The most distinctive residue at this site is a cysteine at the start of a helix, the one that the target, a thioredoxin-dependent peroxiredoxin from Gammaproteobacteria, uses to attack peroxides. The binder is a 63-residue minibinder.

Target sequence: MGIFSSSLASELDIGIQAPQFELSDQVETVHELKDYLGKWVVIYFYPKDDTPGCIKEACAFRDDIATLQNLDVQVIGISVDTTESHGKFADKYSLQFPLLADIGGKVASSYGSLTKLGPLKLAKRHTFIIDSEGKLAKIYRSVKPATHSDEIIAEIKKLQN

Starting binder: QFSEEIIERAYRVFGPPEDDAGIETDGDDLYIYFSKDKEDYVKLNERELLRNIREYEREERRR

Co-folded model of the target and the binder:
Amino acid sequence: MGIFSSSLASELDIGIQAPQFELSDQVETVHELKDYLGKWVVIYFYPKDDTPGCIKEACAFRDDIATLQNLDVQVIGISVDTTESHGKFADKYSLQFPLLADIGGKVASSYGSLTKLGPLKLAKRHTFIIDSEGKLAKIYRSVKPATHSDEIIAEIKKLQN
Amino acid sequence: QFSEEIIERAYRVFGPPEDDAGIETDGDDLYIYFSKDKEDYVKLNERELLRNIREYEREERRR
């Protein structure tokens, strides 16, 4: 009957190609998931720049960035905030990995990571590990901000073994 | 400070937030929490709040 256009959120499974995106980061550089083929990617969605939970999560990834880089992992944060907001957030906390502006929440929606708060659209705190071939390797839908980066490092080491 | 009327409108537009997180005010800002530990929220000043309320009410009239 109808053909679903691919990556409905309820149909995301391990081993399936992760939903594509094309989004600008805090310095207006455009990123697509295919740009990272050959590397592992950790996409973490978060609700809102410069809020306590999001600060804890971003700073934990920041503090672990050398370890993640040694594992050949690219960390990418995504929220519905603007590139300008991401810029201020990144400057304030010295965040050097890309923060992508998912205006309107379409990418979060394609990952099943969008919620609505009245007229506001916000990304849920979900994390996706994507392997070097662009396929979903792990999904986290219950994230504890302060310890999540350690959890991700442990999982990446396991998955790469 | 926010009037009681504006807070009631905000509650109709945004609430009730999941998990009884709620709506709180602090000076000139209104906080809409959507996590029980209050670590996740949206902070709106009066202008931003009224903009969102008007947008919601406009969309409701088109239904």
């Amino acid at each position: 009957m109808g053909i679903f256009s691919s990556s409905l959120a309820s149909e995301l499974d391990i081993g399936i190609q992760a939903p594509q995106f094309e989004l600008s980061d805090q310095v207006e550089t455009v990123h697509e998931l295919k740009d990272y083929l050959g590397k592992w990617v950790v996409i973490y969605f978060y609700p809102k720049d410069d809020t306590p939970g999001c600060i804890k999560e971003a700073c934990a990834f920041r503090d672990d960035i050398a370890t993640l880089q040694n594992l050949d992992v690219q960390v990418i944060g995504i929220s519905v905030d603007t590139t300008e907001s991401h810029g201020k957030f990144a400057d304030k906390y010295s965040l050097q990995f890309p923060l992508l502006a998912d205006i309107g929440g379409k990418v979060a929606s394609s990952y099943g990571s969008l919620t609505k708060l009245g007229p506001l659209k916000l990304a849920k705190r979900h994390t996706f590990i994507i392997d070097s071939e662009g396929k979903l390797a792990k999904i986290y839908r219950s994230v504890k901000p302060a310890t999540h980066s350690d959890e991700i490092i442990a999982e990446i080491k396991k998955l790469q073994n | 400070q926010f009037s009681e009327e504006i807070i009631e409108r905000a509650y109709r537009v945004f609430g009730p937030p999941e998990d009884d997180a709620g709506i709180e005010t602090d000076g000139d800002d209104l906080y809409i929490y959507f996590s029980k530990d209050k670590e996740d929220y949206v902070k709106l000043n009066e202008r931003e709040l009224l903009r969102n309320i008007r947008e919601y009410e406009r969309e409701e009239r088109r239904r």

All structures and binding effects here are computed, and would need confirming by experiment. Each mutant is made from the best design so far and compared with it, and every replacement is in the binder.

## Mutant 1: p.Pro17Ser

Pro17 sits in a binder loop and only grazes the target's Leu117. The replacement is predicted to be tolerated, with no real change. Serine makes the same glancing contact, suggesting that neither residue contributes much in this version of the loop. The starting design stays.

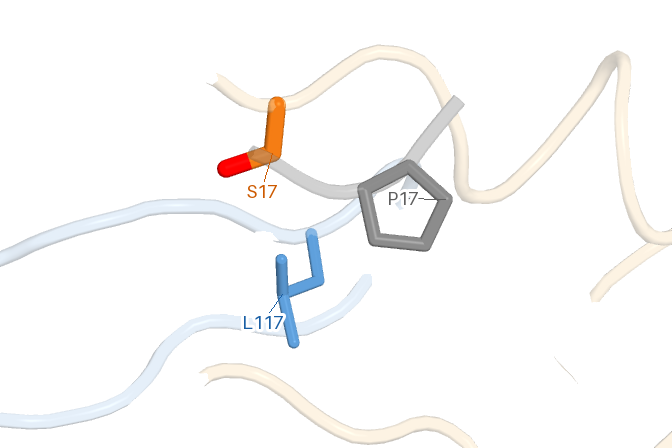
The p.Pro17Ser replacement beside target Leu117, with the old side chain in gray, the new one in orange and the target in blue. The close-ups each come from a single predicted structure, whose polar contacts are dashed; the text follows the consensus of the predictions, so the two can differ.

## Mutant 2: p.Phe14Ile and p.Asn52Phe

Phe14, in the binder's first helix, rests against target Leu117, Pro119 and Leu120, while Asn52 in the second helix touches Pro119. Predicted binding is weaker, and the pair is dropped. No reliable bound structure emerges. Isoleucine may be too short to cover the patch as the ring did, but either replacement could be responsible.

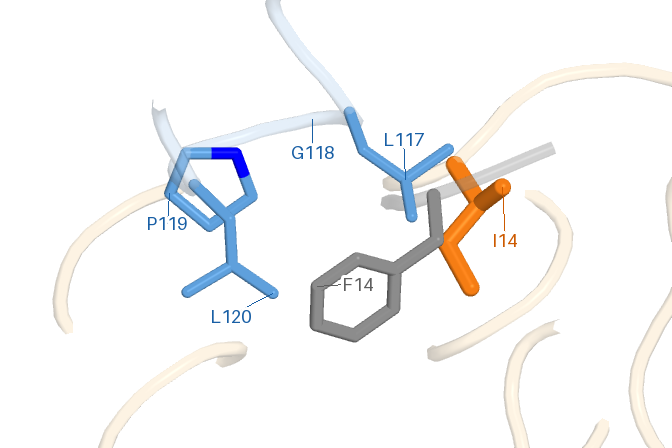
The p.Phe14Ile replacement, laid onto the earlier design's pose, beside target Leu117, Gly118, Pro119 and Leu120.

## Mutant 3: p.Asp40Trp

The binder's loop residue Asp40 forms a salt bridge with target Arg125. Tryptophan is predicted to be damaging, so aspartate stays. The mutant cannot be placed on the target with confidence, plausibly because it both removes the arginine's charge partner and forces a bulky ring into a polar spot.

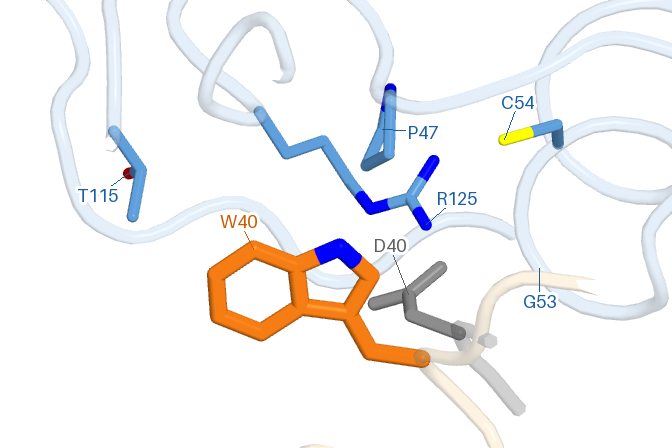
The p.Asp40Trp replacement near target Pro47, Cys54 and Arg125.

## Mutant 4: p.Gly22Ser and p.Glu39Gly

Gly22, in the binder's first strand, has no lasting contact with the target. Glu39, in a loop, touches target Pro52, forms a salt bridge with Lys56 and makes a backbone-to-backbone hydrogen bond with Gly53.

The pair comes out behind in the prediction and is discarded. Its binding geometry is uncertain. A flexible glycine might loosen the loop that presents the backbone bond, or serine might disturb the strand.

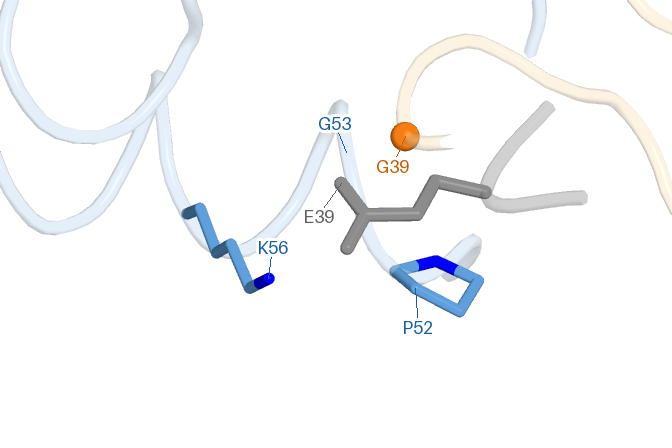
The p.Glu39Gly replacement with target Pro52, Gly53 and Lys56.

## Mutant 5: p.Val13Ile and p.Phe14Arg

These neighbours in the binder's first helix both touch target Pro119, and Phe14 also reaches Leu117 and Leu120. Predicted affinity falls, and neither replacement is kept. There is no dependable model of the complex, but a charged arginine on a greasy patch seems a likelier cause than the conservative isoleucine.

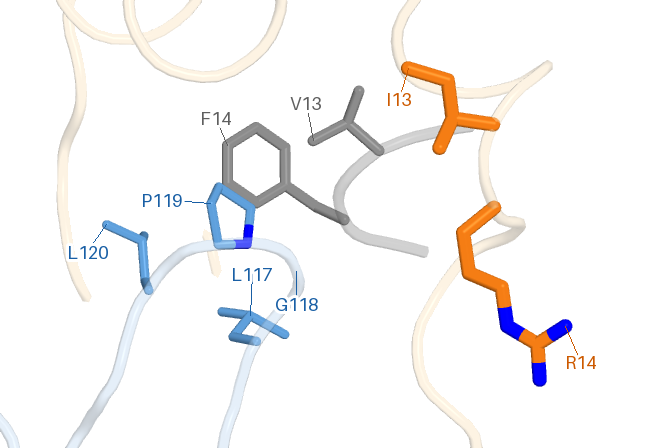
The p.Val13Ile and p.Phe14Arg replacements, laid onto the earlier design's pose, with target Leu117 through Leu120.

## Mutant 6: p.Tyr56Phe

Tyr56, in the binder's second helix, leans on target Pro119. Removing its hydroxyl leaves predicted binding about the same. Phenylalanine still meets Pro119 and also touches target Gly118, so the ring appears sufficient for this contact. The starting design remains the best so far.

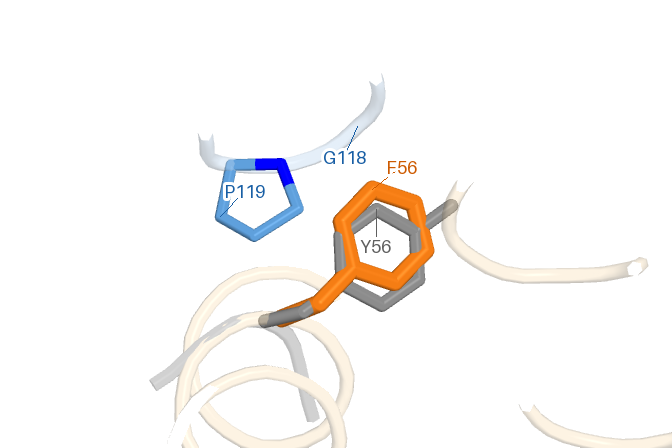
The p.Tyr56Phe replacement beside target Gly118 and Pro119.

## Mutant 7: p.Phe34Leu

Phe34 reaches from a binder loop to target Pro47 and Leu122. Leucine is predicted to be advantageous, and this becomes the best design so far.

Leu34 keeps the same partners, while binder Val42 loses touch with target Leu120. The contacts do not explain the gain, though a smaller hydrophobic side chain may simply fit more comfortably.

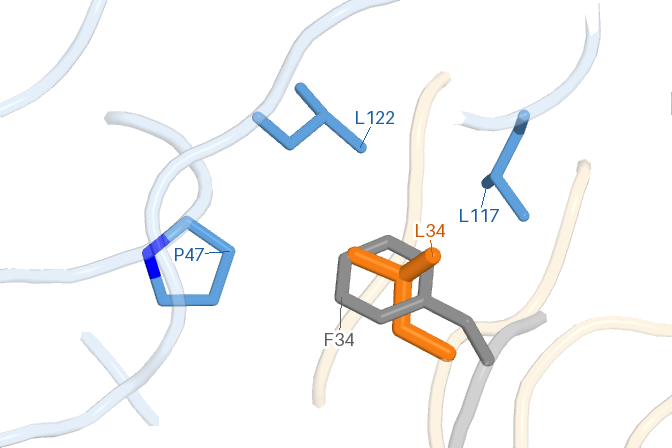
The p.Phe34Leu replacement among target Pro47, Leu117 and Leu122.

## Mutant 8: p.Asp40Thr

In the Leu34 design, binder Asp40 touches target Pro47 as well as pairing with Arg125. Threonine brings a predicted loss and is not kept.

It preserves the Pro47 contact but offers Arg125 a hydrogen bond in place of the salt bridge. New contacts from binder Asn52 to target Leu120 and binder Glu55 to target Pro119 do not make up the difference. Taken with the tryptophan result, this suggests that the negative charge matters.

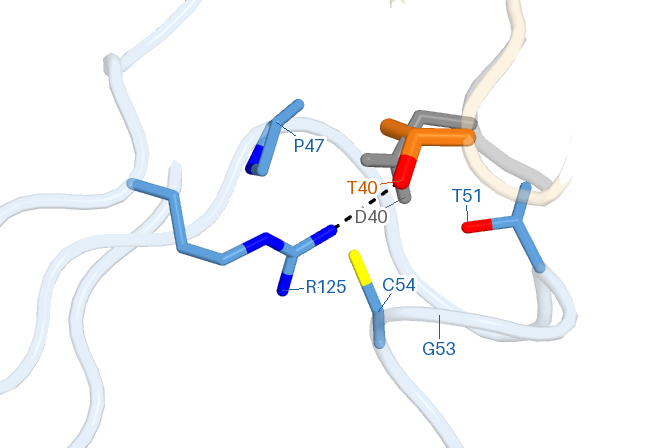
The p.Asp40Thr replacement near target Pro47, Cys54 and Arg125.

## Mutant 9: p.Glu39Ser and p.Asn52Tyr

Binder Glu39 engages target Pro52, the Gly53 backbone and the charge of Lys56, while binder Asn52 touches Pro119. The mutant comes out level in the prediction and is not carried forward.

Ser39 loses the salt bridge but retains the Pro52 contact and the backbone bond. Tyr52 spreads across target Pro119 and Leu120, as binder Tyr56 lets go of Gly118 and Pro119. The salt bridge may therefore be dispensable, although gains and losses could be cancelling.

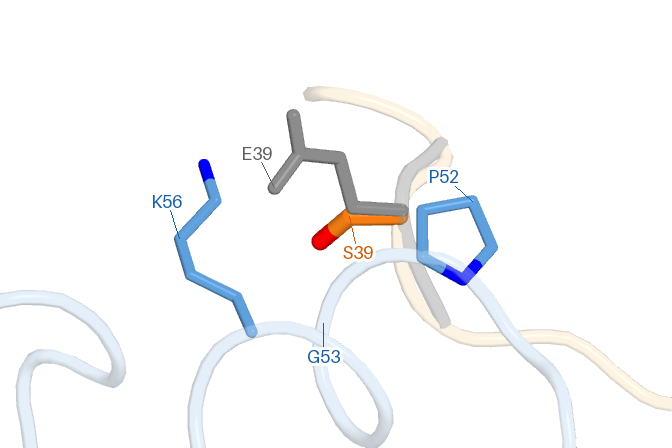
The p.Glu39Ser replacement with target Pro52, Gly53 and Lys56.

## Mutant 10: p.Val13Asn and p.Asn52Lys

Val13 and Asn52 meet target Pro119 from different binder helices. Together the replacements are predicted to be damaging, and both are dropped.

Asn13 only brushes target Gly118 and Pro119, and Lys52 shifts to target Leu120, which binder Val42 also regains. Poorer coverage of the proline's nonpolar ring could explain the result, but the blame cannot be divided.

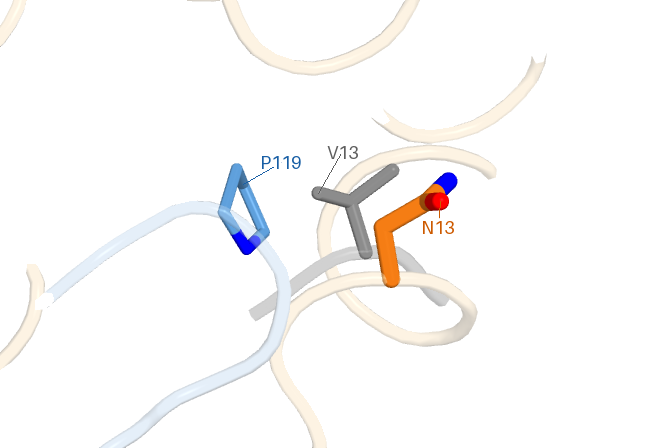
The p.Val13Asn replacement beside target Pro119.

## Mutant 11: p.Pro17Tyr and p.Asp20Phe

In the best design so far, binder Pro17 lies against target Leu117, while Asp20 in the same loop has no persistent partner. Predicted affinity rises, and both replacements join Leu34.

Tyr17 extends along target Lys116, Leu117 and Gly118. Phe20 settles against Leu117, as does binder Leu34, while binder Val13 and Phe14 lose contact with target Pro119. Burying Leu117 more fully probably outweighs that loss, though neither new ring can be credited alone.

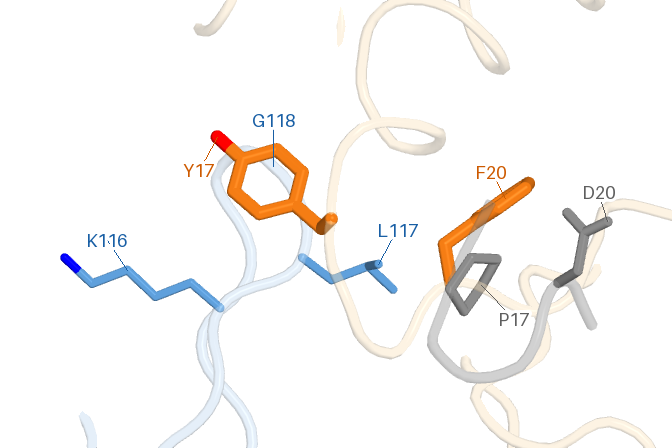
The p.Pro17Tyr and p.Asp20Phe replacements by target Lys116, Leu117 and Gly118, with the old binder laid onto the new pose.

## Mutant 12: p.Tyr41Gln and p.Glu55Leu

Tyr41, in the binder's third strand, covers target Thr51 and Pro52, and Glu55 in the second helix now touches Pro119. The result is a predicted loss, so neither replacement stays.

Both new residues keep their predecessors' partners, leaving no obvious explanation in the contacts. Aromatic rings often stack well on proline, which glutamine cannot imitate, but Leu55 may also carry a cost.

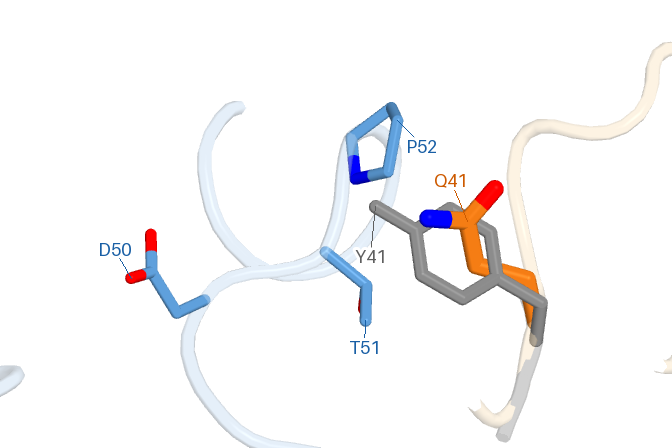
The p.Tyr41Gln replacement with target Asp50, Thr51 and Pro52.

## Mutant 13: p.Val42Ala and p.Glu55Asp

Val42, in the binder's third strand, nestles against target Leu120 and Leu122, while binder Glu55 touches Pro119. Shortening both is predicted to be tolerated, and the best design so far is unchanged.

The new side chains only skim those partners, and binder Phe14 and Ile32 lose target Leu117. In exchange, binder Val13 and Phe14 regain Pro119, and binder Asp19 makes a backbone-to-backbone hydrogen bond with target Lys116. The interface seems to compensate by shifting.

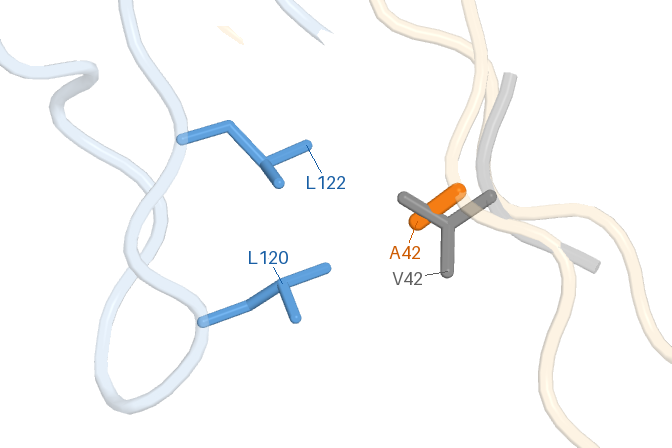
The p.Val42Ala replacement beside target Leu120 and Leu122.

## Mutant 14: p.Phe14Tyr and p.Glu55Leu

Binder Phe14 now lies across target Leu117, Gly118 and Leu120, with binder Glu55 against Pro119. Predicted binding is weaker, and the pair is set aside.

Tyr14 trades Gly118 for Pro119, Leu55 makes no lasting contact, and binder Leu34 loses target Leu117. The added hydroxyl may disturb the hydrophobic cluster. However, p.Glu55Leu also appears in mutant 12 and could account for both losses.

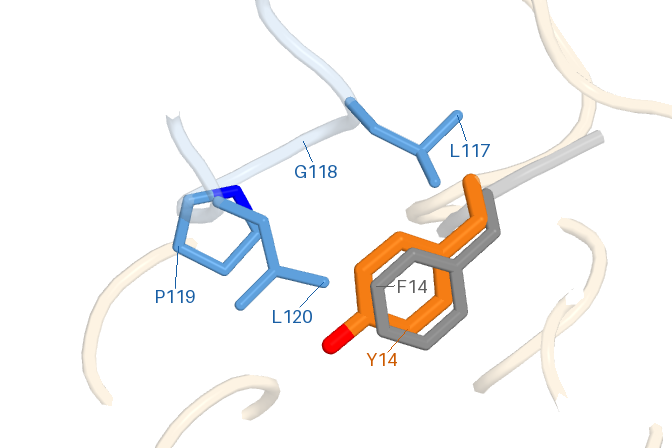
The p.Phe14Tyr replacement with target Leu117, Gly118, Pro119 and Leu120.

## Mutant 15: p.Tyr17Ser and p.Asp19Leu

Binder Tyr17 lies along target Lys116 through Gly118, and its loop neighbour Asp19 touches and hydrogen-bonds to target Thr115. This mutant comes out ahead in the prediction and becomes the best design so far.

Ser17 hydrogen-bonds to the backbone of target Lys116 and Gly118 while still touching Leu117. Leu19 rests on Thr115, which now hydrogen-bonds to binder Glu18, and binder Leu34 regains target Pro47.

A small hydroxyl side chain probably lets the loop approach the target's exposed backbone closely. Yet the same serine makes no predicted difference in mutant 1, so any benefit seems to depend on its surroundings, now including Leu19, Phe20 and Leu34.

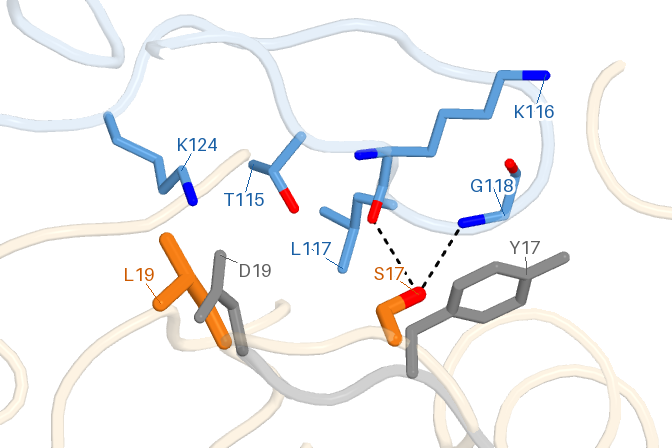
The p.Tyr17Ser and p.Asp19Leu replacements with target Thr115 through Gly118 and Lys124.

## Mutant 16: p.Ser17Gln and p.Asn52Ile

Binder Ser17 bonds to the target backbone at Lys116 and Gly118, while binder Asn52 touches Pro119 and Leu120. Predicted affinity falls sharply, and both replacements are dropped.

Gln17 keeps the Gly118 bond but loses the one to Lys116, whereas Ile52 retains asparagine's partners. Binder Phe14, Leu34 and Val42 lose target Gly118, Pro47 and Leu117, respectively. The longer glutamine may push the loop outward and unsettle nearby packing, although isoleucine could contribute.

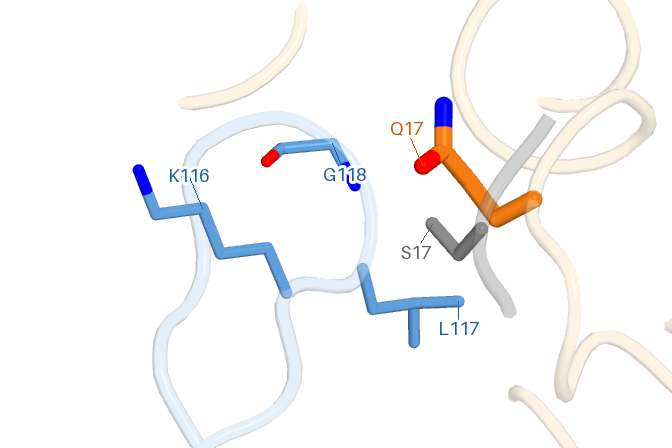
The p.Ser17Gln replacement beside target Lys116, Leu117 and Gly118.

## Mutant 17: p.Glu18Thr and p.Tyr56Leu

The binder's loop residue Glu18 hydrogen-bonds to target Thr115 and forms a salt bridge with Lys124. Binder Tyr56 covers target Gly118 and Pro119. The predicted loss is large, and neither replacement is kept.

Neither new side chain holds a steady contact, probably for lack of reach. Since Tyr56 loses its contacts in mutant 9 without a net penalty, the Glu18 replacement is the stronger suspect, but Tyr52 may be standing in for Tyr56 there.

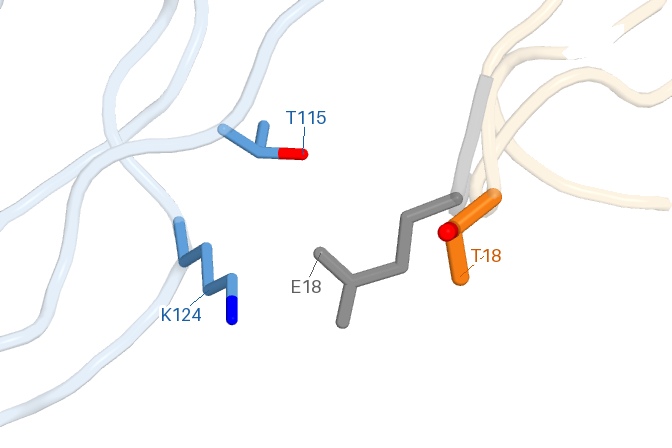
The p.Glu18Thr replacement with target Thr115 and Lys124.

## What the predictions favor

The overall best is mutant 15, whose predicted binding is far stronger than the start's and whose interface is modelled with confidence. Relative to the start, it carries p.Pro17Ser, p.Asp19Leu, p.Asp20Phe and p.Phe34Leu.

Final binder: QFSEEIIERAYRVFGPSELFAGIETDGDDLYIYLSKDKEDYVKLNERELLRNIREYEREERRR

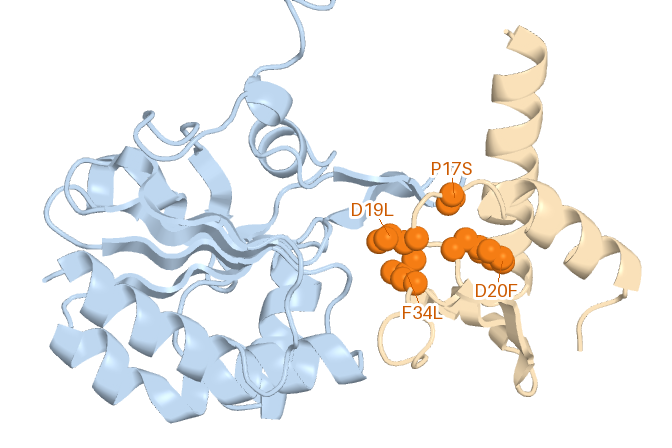
The whole final complex, with the target in pale blue, the binder in pale orange and side chains that differ from the start as orange spheres.

The predictions favor a hydrophobic collar around target Leu117, supplied by binder Phe14, Ile32, Leu34 and Val42. Leucine over phenylalanine at 34 is the only gain traced to a single replacement. Phe20 arrives with a gain but has no steady contact in the final model, so its role is uncertain. Binder Asn52, Glu55 and Tyr56 cover target Pro119, and either tyrosine or phenylalanine appears to serve at 56.

Along target Thr115 to Gly118, they favor a close-fitting binder loop: a small hydrogen-bonding serine at 17, a glutamate at 18 long enough to reach target Lys124, and leucine at 19. Near target Cys54, they favor binder Asp40 paired with Arg125, probably an aromatic residue at 41 over target Thr51 and Pro52, and a backbone at 39 positioned to bond with target Gly53.

The clearest thing to avoid is giving up the binder's aspartate at 40. On the less certain evidence of paired replacements, the predictions also disfavor replacing Phe14, lengthening Ser17, shortening Glu18, putting glycine at 39 or leucine at 55, and leaving the target's Pro119 poorly covered.